Q: The target is the protein with UniProt accession A3DCH1, or possibly one domain of it.

Target sequence: NDLLYERTFDEGLCFPWHTCEDSGGKCDFAVVDVPGEPGNKAFRLTVIDKGQNKWSVQMRHRGITLEQGHTYTVRFTIWSDKSCRVYAKIGQMGEPYTEYWNNNWNPFNLTPGQKLTVEQNFTMNYPTDDTCEFTFHLGGELAAGTPYYVYLDDVSLYDP

Starting nanobody sequence, numbered sequentially: QLQLVESGGGLVQPGGSLRLSCEASGFTFSSYAMGWYRQAPGKQRELVAFISSGGSTNYADSVKGRFTISRDNAKNTVYLQMNSLRPEDTAIYYCAKDRGHPWGSEDYWGKGTPVTVSS

Predicted complex (target, then binder):
């Protein structure tokens, strides 16, 4: 059972994926064809201004409930036309912003021309929480020289 | 002081139309994405429509083709045009400025404007 409403973007839809702009960050989004892959579409984030902080530019999916004691599989494919970093996390969308998965606090490095596919497990050791989001932070020190694109595809949060 | 004030809700017959407005103050409106959420009795608040600072939009399947989000940066206002309303659209509708990280964030929701669709 997957907790994400939209995972492949192949129908040209991206709801409920959306963006966040904060502290000077500026971005926009579209669902676009992946070159050389007929029928495959991806969520494309345009990073226009990196802003002051890592969280100043985000793409995110809300409406997630994590149940205590469950082990989830996180999977996504992400790439960019520039060398940049992305800090991915699953956690609370409000105070106190607890992070339940965040790749052990390490951003991922993106290399132009290379898709990165990530697959990891984590166990929800906290009480059940229905205030969760899956978000990618791309602002501040994480960013490359703007403007540039970051693409997300085949994203999953699976509860076997 | 950040404020979001919704208006335009009311009672309407099925098939009718309403236009919701949300007037923002206390922040640089043109720099932020905005959203409309709704909450029906006994349900969680759900995103209905989203508009980026650059004008790109996204809609829940249940409202796509019937609802249109727009913004007027000169008036610091985001709108939701709701057409072909159905009883299942009955809810309190909230305008939202989405938050970033915990530091510096404040309340992001208006008080809501109720919409009732019934015969």
């Amino acid at each position: 059972n997957d907790l994400l409403y939209e995972r492949t973007f192949d129908e040209g839809l991206c709801f409920p994926w959306h963006t966040c702009e904060d502290s000077g960050g500026k971005c926009d989004f579209a669902v676009v064809d992946v070159p050389g892959e007929p029928g495959n579409k991806a969520f494309r984030l345009t990073v226009i201004d990196k802003g002051q902080n890592k969280w100043s530019v985000q793409m995110r999916h809300r409406g997630i409930t994590l149940e205590q004691g469950h082990t989830y599989t996180v999977r996504f494919t992400i790439w960019s036309d520039k060398s940049c970093r992305v800090y991915a996390k699953i956690g609370q969308m409000g105070e106190p912003y607890t992070e339940y998965w965040n790749n052990n606090w390490n951003p991922f490095n993106l290399t132009p021309g290379q898709k990165l596919t990530v697959e990891q497990n984590f166990t929800m050791n906290y009480p059940t929480d229905d205030t969760c989001e899956f978000t990618f932070h791309l602002g501040g020190e994480l960013a490359a020289g703007t403007p540039y694109y970051v693409y997300l595809d085949d994203v999953s949060l699976y509860d076997p | 002081q950040l404020q979001l004030v919704e208006s335009g809700g009311g009672l309407v017959q099925p098939g009718g139309s309403l236009r919701l407005s949300c007037e923002a103050s206390g922040f640089t409106f043109s720099s932020y994405a905005m959203g409309w959420y709704r909450q029906a009795p006994g349900k969680q608040r759900e995103l209905v429509a989203f508009i980026s600072s650059g004008g790109s939009t996204n809609y829940a399947d249940s409202v796509k083709g019937r609802f249109t989000i727009s913004r007027d940066n000169a008036k610091n206002t985001v709108y939701l045009q709701m057409n072909s309303l159905r009883p299942e659209d009955t809810a309190i509708y909230y305008c939202a400025k989405d938050r970033g990280h915990p530091w510096g964030s404040e309340d992001y929701w208006g008080k809501g404007t109720p919409v009732t669709v019934s015969s």

All structures here are computed, so every effect on binding is a prediction rather than a measurement.

What happens with H to Y at position 101 and W to H at position 103, both in the binder's CDR3 loop?

A: The pair is predicted to be neutral. Neither this candidate nor the starting design can be placed reliably on the target. The start remains the template, the best design so far, on which new mutations are made.

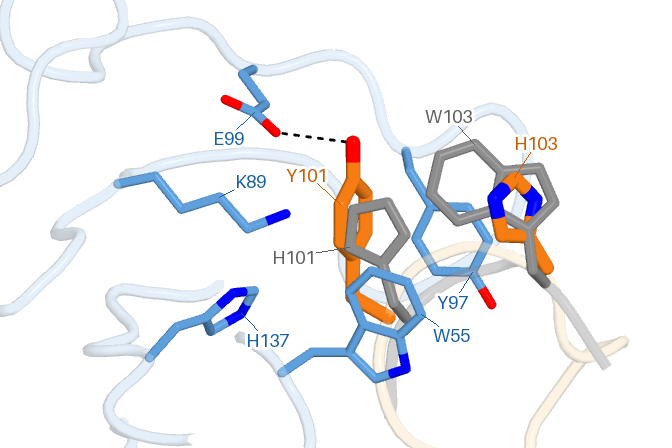
H to Y at position 101 and W to H at position 103 near target W55, K89 and Y97, with old side chains gray, new ones orange and target residues blue. Only one of the repeated predictions is pictured each time, with dashes for its possible hydrogen bonds; the description keeps to bonds found in a majority of the models.

Q: What about F to R at position 27, in CDR1, with H to T at position 101?

A: There is no predicted gain or loss. Trading two rings for a positive charge and a small hydroxyl group leaves the binder's placement unresolved, and the template stays.

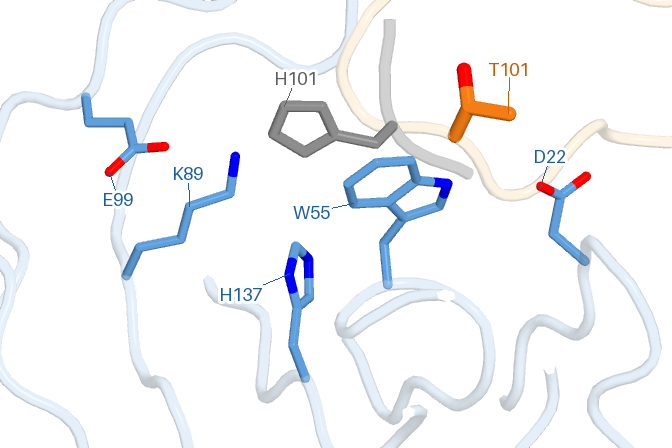
H to T at position 101, with target D22, W55 and K89.

Q: And A to T at position 96, at the base of CDR3, with H to T at position 101?

A: This is predicted to be harmless but no help. The candidate also lacks a dependable binding mode, so there are no contacts to compare.

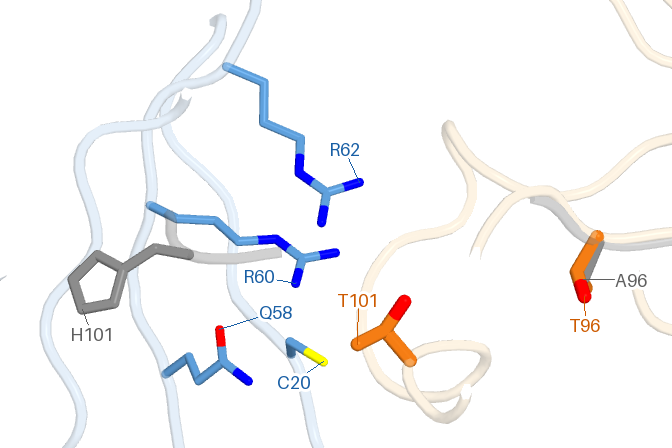
A to T at position 96 and H to T at position 101, overlaid near target C20, Q58, R60 and R62.

Q: Suppose CDR3 takes H to S at position 101, W to Y at position 103 and S to D at position 105?

A: The predicted effect is neutral. With two smaller side chains and an added negative charge, the loop still finds no clear site, and the starting design remains the template.

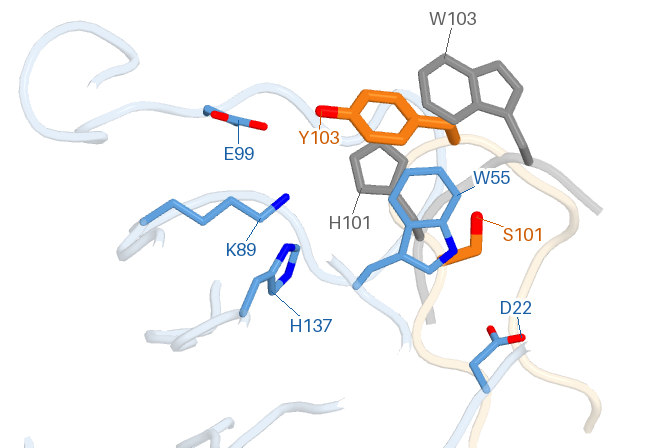
H to S at position 101 and W to Y at position 103, beside target D22, W55 and K89.

Q: How does D to Y at position 61, in the framework, fare with H to T at position 101?

A: It is a predicted gain, and both mutations enter the template. The placement is still uncertain, so contacts cannot explain it. Binder T101 brings no gain in its earlier pairings, which hints at a role for Y61, but neither mutation appears alone.

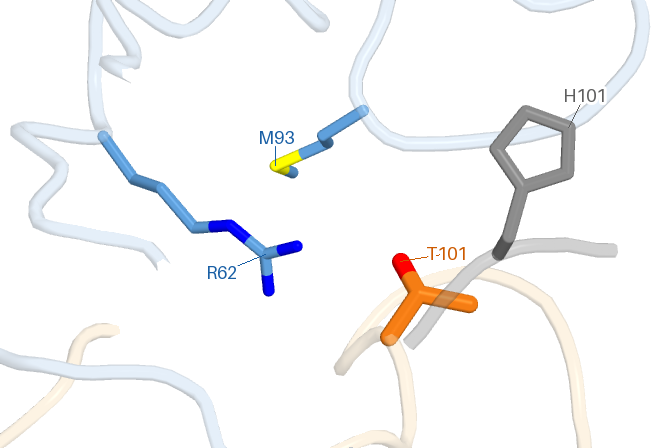
H to T at position 101, overlaid near target R62 and M93.

Q: What does F to L at position 50, in CDR2, do?

A: It is predicted to be harmful, so the template keeps F50. Leucine is hydrophobic too, which suggests that the ring's size or flat face matters, although neither design is placed well enough to show how.

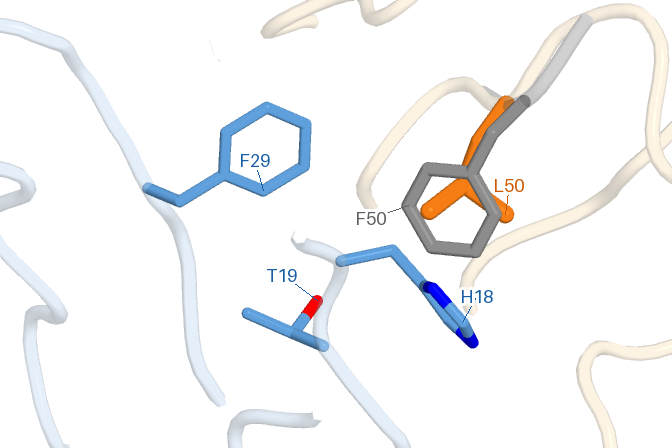
F to L at position 50, with target H18, T19 and F29.

Q: And D to E at position 107, in CDR3?

A: That gives a slight predicted gain and becomes the template. Where the previous design has no settled placement, binder E107 now forms a salt bridge with target R62. The charge is unchanged, so glutamate's extra methylene probably makes the arginine easier to reach.

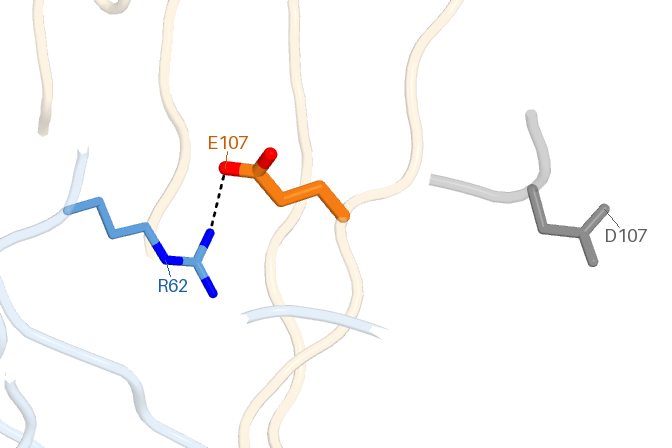
D to E at position 107, overlaid beside target R62.

Q: What comes of Y to D at position 61, E to P at position 106 and E to D at position 107?

A: A predicted loss. In the template, binder Y61 lies against target Y5 and L13 and hydrogen-bonds to target E6. Binder E106 only grazes target Y97, while binder E107 pairs with target R62. The candidate has no reliable placement, and the blame cannot be divided among its mutations.

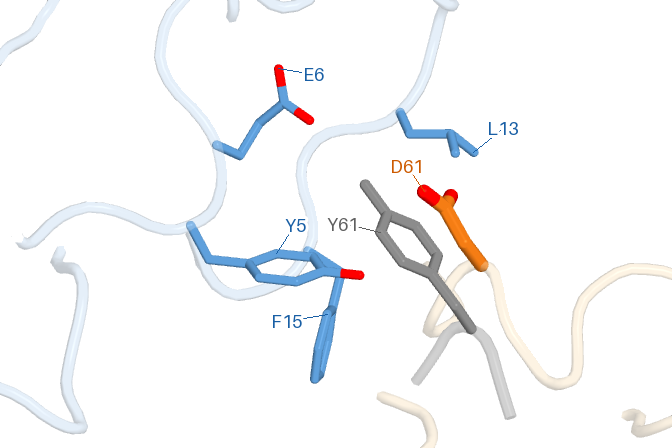
Y to D at position 61, with target Y5, E6, L13 and F15.

Q: What if Y to D at position 61 and E to D at position 107 come with A to V at position 96?

A: This is also predicted to be harmful, and the placement again becomes uncertain. Binder A96 has no lasting target contact to lose. The likelier cause is reverting the residues that meet target Y5, L13 and R62, though valine could disturb the base of the loop.

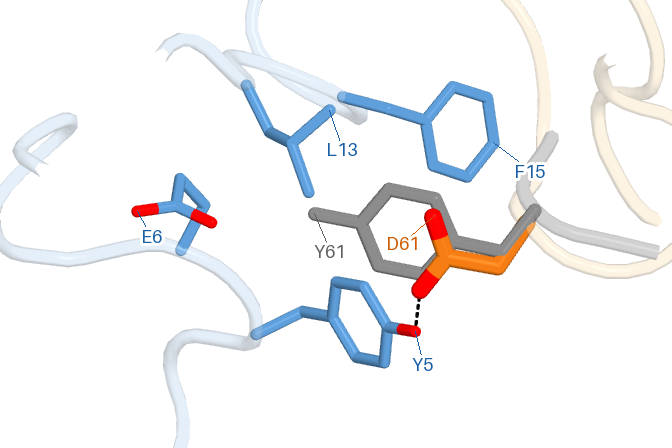
Y to D at position 61, near target Y5, E6 and L13.

Q: And Y to D at position 61, E to L at position 106 and E to D at position 107?

A: The result is another predicted loss, with no clear binding mode. Leucine lacks proline's backbone restriction, yet both candidates fall behind the template, which points toward their shared reversions.

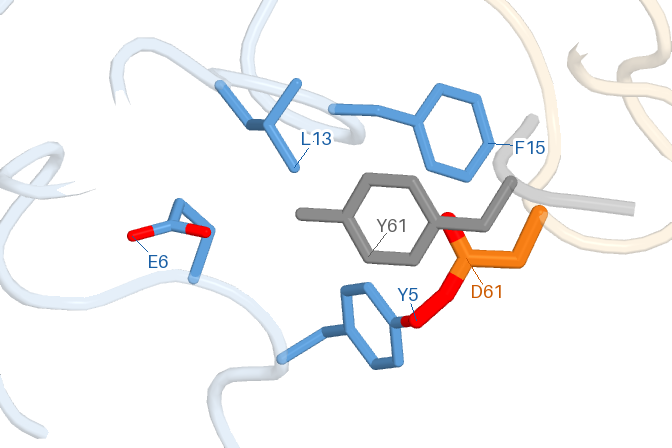
Target Y5, E6, L13 and F15 around Y to D at position 61.

Q: How about W to F at position 103, alongside Y to D at position 61 and E to D at position 107?

A: The combination is predicted to be harmful, and the template stands. There, binder W103 rests on target Y97 and makes a backbone hydrogen bond to target K89. Phenylalanine could in principle do both, but the candidate has no dependable placement, and the reversions obscure the smaller ring's own effect.

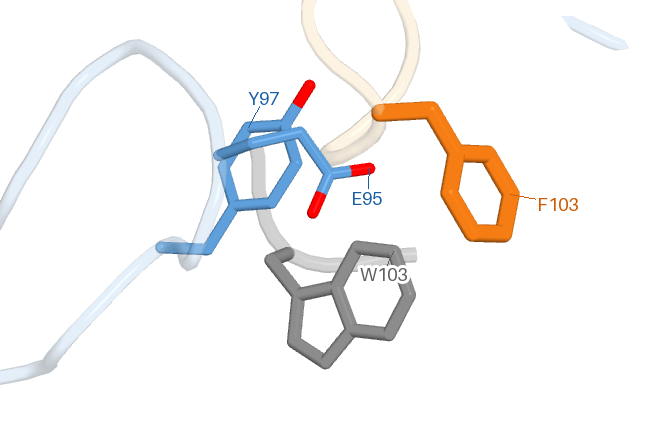
W to F at position 103, overlaid near target E95 and Y97.

Q: What follows from A to S at position 33, in CDR1, and S to T at position 105, in CDR3?

A: A large predicted gain, making this the new template. Binder A33 only brushes target E21, whereas serine hydrogen-bonds to it through both side chain and backbone. Binder S105 hydrogen-bonds to target R60 and R62. Threonine instead nestles against target C20, D22 and W55, hydrogen-bonds to target Q58 and makes a backbone hydrogen bond to target Y97. Its added methyl group plausibly suits this partly nonpolar patch.

The wider interface shifts too. Binder L47 and D98 gain packing against target H18 and C20, respectively, and binder T101 hydrogen-bonds to target Y97. Binder P102 leaves target W55, while binder W103 and G104 lose backbone hydrogen bonds to target K89 and Q58. CDR3 appears to reseat itself, and neither mutation can take sole credit.

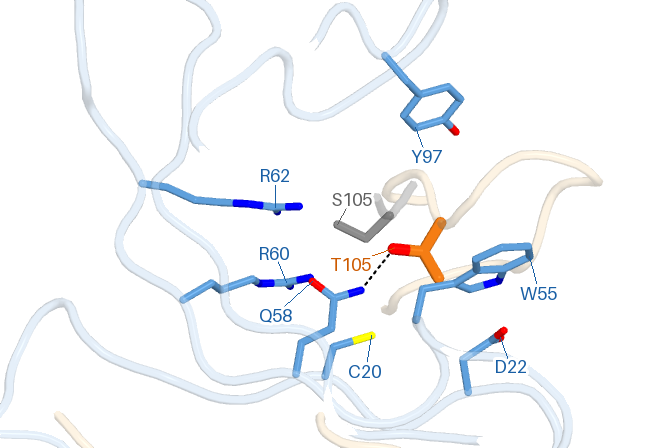
S to T at position 105, among target C20, D22, W55, Q58 and Y97.

Q: On this template, what do Y to D at position 61 and E to D at position 107 do?

A: They are predicted to be very harmful. Binder Y61 now only skims target Y5, while binder E107 both packs and forms a salt bridge with target R62. With aspartate at both positions the reliable placement disappears, so the reversions do damage even without an accompanying mutation.

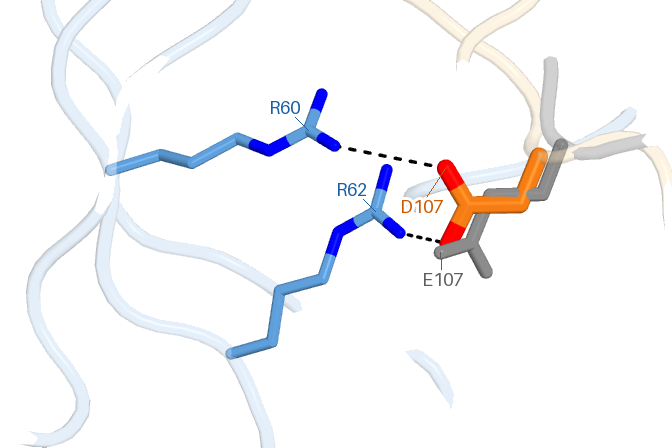
E to D at position 107, with target R60 and R62.

Q: What about S to D at position 31, in CDR1, with N to T at position 58, in CDR2?

A: That is a large predicted loss. Binder position 31 barely reaches target E21 with either residue. Binder N58, however, fits against target C14, F15 and F29 and hydrogen-bonds to the backbone of target F15 and W17. Threonine keeps only the F15 hydrogen bond and the F29 packing, probably because its short, branched side chain cannot stand in for an amide.

Elsewhere, binder Y32 shifts from target E21 to D22, and binder T101 gains contacts with target W55 and Y97. Binder S33 loses its backbone bond to target E21, and binder L47 leaves target H18. The template is unchanged.

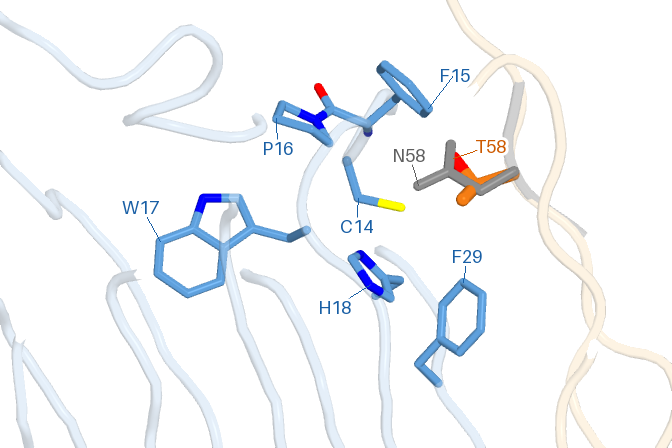
N to T at position 58, with target C14, F15, W17 and F29.

Q: And N to T at position 58 with E to D at position 107?

A: This is probably a predicted loss, so the template stays. Binder T58 sits against target F15 and F29 but lacks asparagine's hydrogen bonds to the target backbone. Binder D107 keeps the salt bridge to target R62 without the packing. Aspartate can therefore reach the arginine, though apparently less snugly.

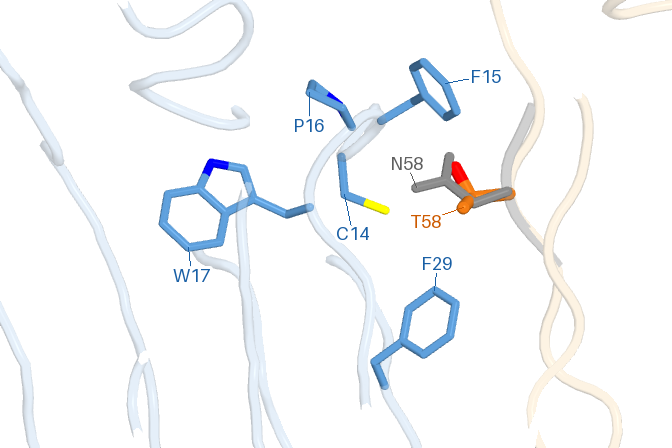
N to T at position 58, beside target F15, W17 and F29.

Q: What happens with Y to D at position 61 and G to S at position 100, in CDR3?

A: The predicted loss is large, and neither mutation is kept. In the template, binder Y61 makes only glancing contact with target Y5, and the backbone of binder G100 hydrogen-bonds to target D22. The candidate has no settled placement. Serine may crowd the loop or resist a turn that glycine allows, but aspartate at position 61 could also be responsible.

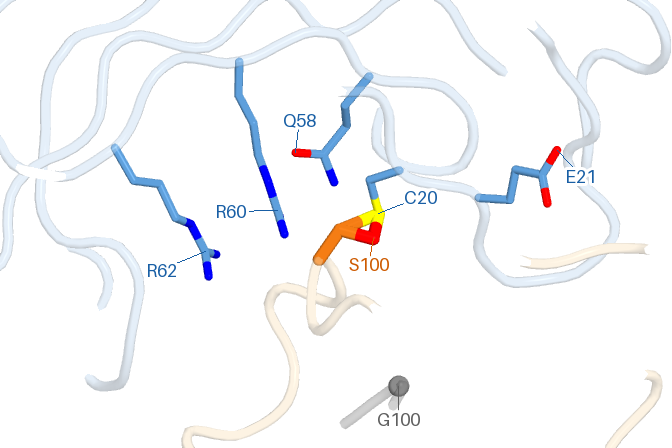
G to S at position 100, overlaid near target C20, E21, Q58, R60 and R62.

Q: What does G to S at position 35, in CDR1, bring?

A: It is predicted to be helpful and joins the template. Neither residue touches the target consistently, and target E21 actually loses its packing with binder Y32 and its backbone hydrogen bond with binder S33. The contacts do not explain the gain; serine may support the nanobody's own structure.

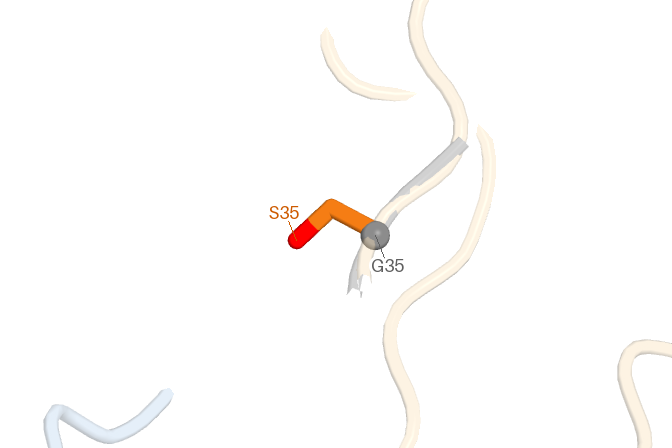
G to S at position 35, with no target residue close enough to be drawn.

Q: And K to R at position 97 with E to D at position 107, both in CDR3?

A: This candidate is predicted to be very harmful, so the template stands. Binder position 97 has no lasting target contact as lysine or arginine, while binder D107 loses both the packing and the salt bridge that glutamate makes with target R62.

Binder P102 gains packing against target W55, but binder G104 loses its backbone hydrogen bond to that residue, and binder T101 and W103 lose their contacts with target Y97. The loop seems to shift, and either mutation could be the cause.

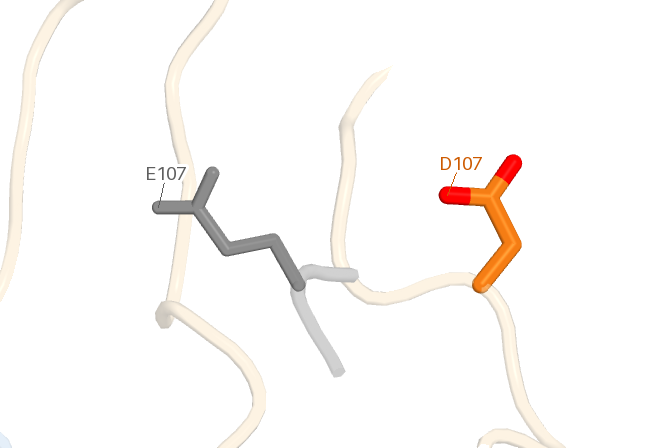
E to D at position 107, overlaid, with no target residue close enough to be drawn.

Q: Which design is best overall?

A: The one carrying A to S at position 33, G to S at position 35, D to Y at position 61, H to T at position 101, S to T at position 105 and D to E at position 107. It shows a large predicted gain over the start, with a confidently modelled interface.

Final sequence: QLQLVESGGGLVQPGGSLRLSCEASGFTFSSYSMSWYRQAPGKQRELVAFISSGGSTNYAYSVKGRFTISRDNAKNTVYLQMNSLRPEDTAIYYCAKDRGTPWGTEEYWGKGTPVTVSS

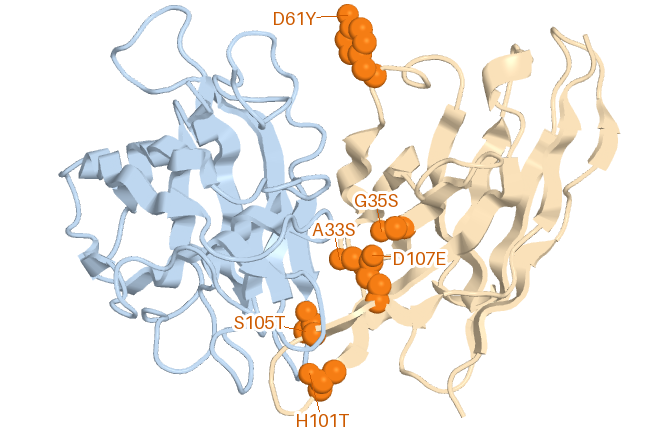
The whole final complex, with the target pale blue, the binder pale orange and the side chains that differ from the start as orange spheres.

Q: What does this target want from a binder?

A: In CDR3, the predictions favor a small, branched, polar residue, binder T105, against target C20, D22 and Q58. They also favor acids facing the target's arginines: binder D98 at target R60, and the longer E107 at target R62. Binder T101 and W103 offer a hydroxyl and a ring to target Y97, while binder G100 and G104 supply backbone hydrogen bonds.

In CDR2, they favor aromatic binder F50 against target H18, T19 and F29, and the amide of binder N58 at the backbone of target F15 and W17. Small hydroxyl side chains suit the target's acids, with binder S33 and S53 meeting target E21, and binder S52 and S56 meeting target D28. Binder S35 and Y61 belong to the favored design despite lacking steady target contacts there.

The predictions argue against leucine at binder position 50 and against aspartate at both 61 and 107. Threonine at 58, serine at 100 and arginine at 97 also look unfavorable, though each appears only alongside another mutation.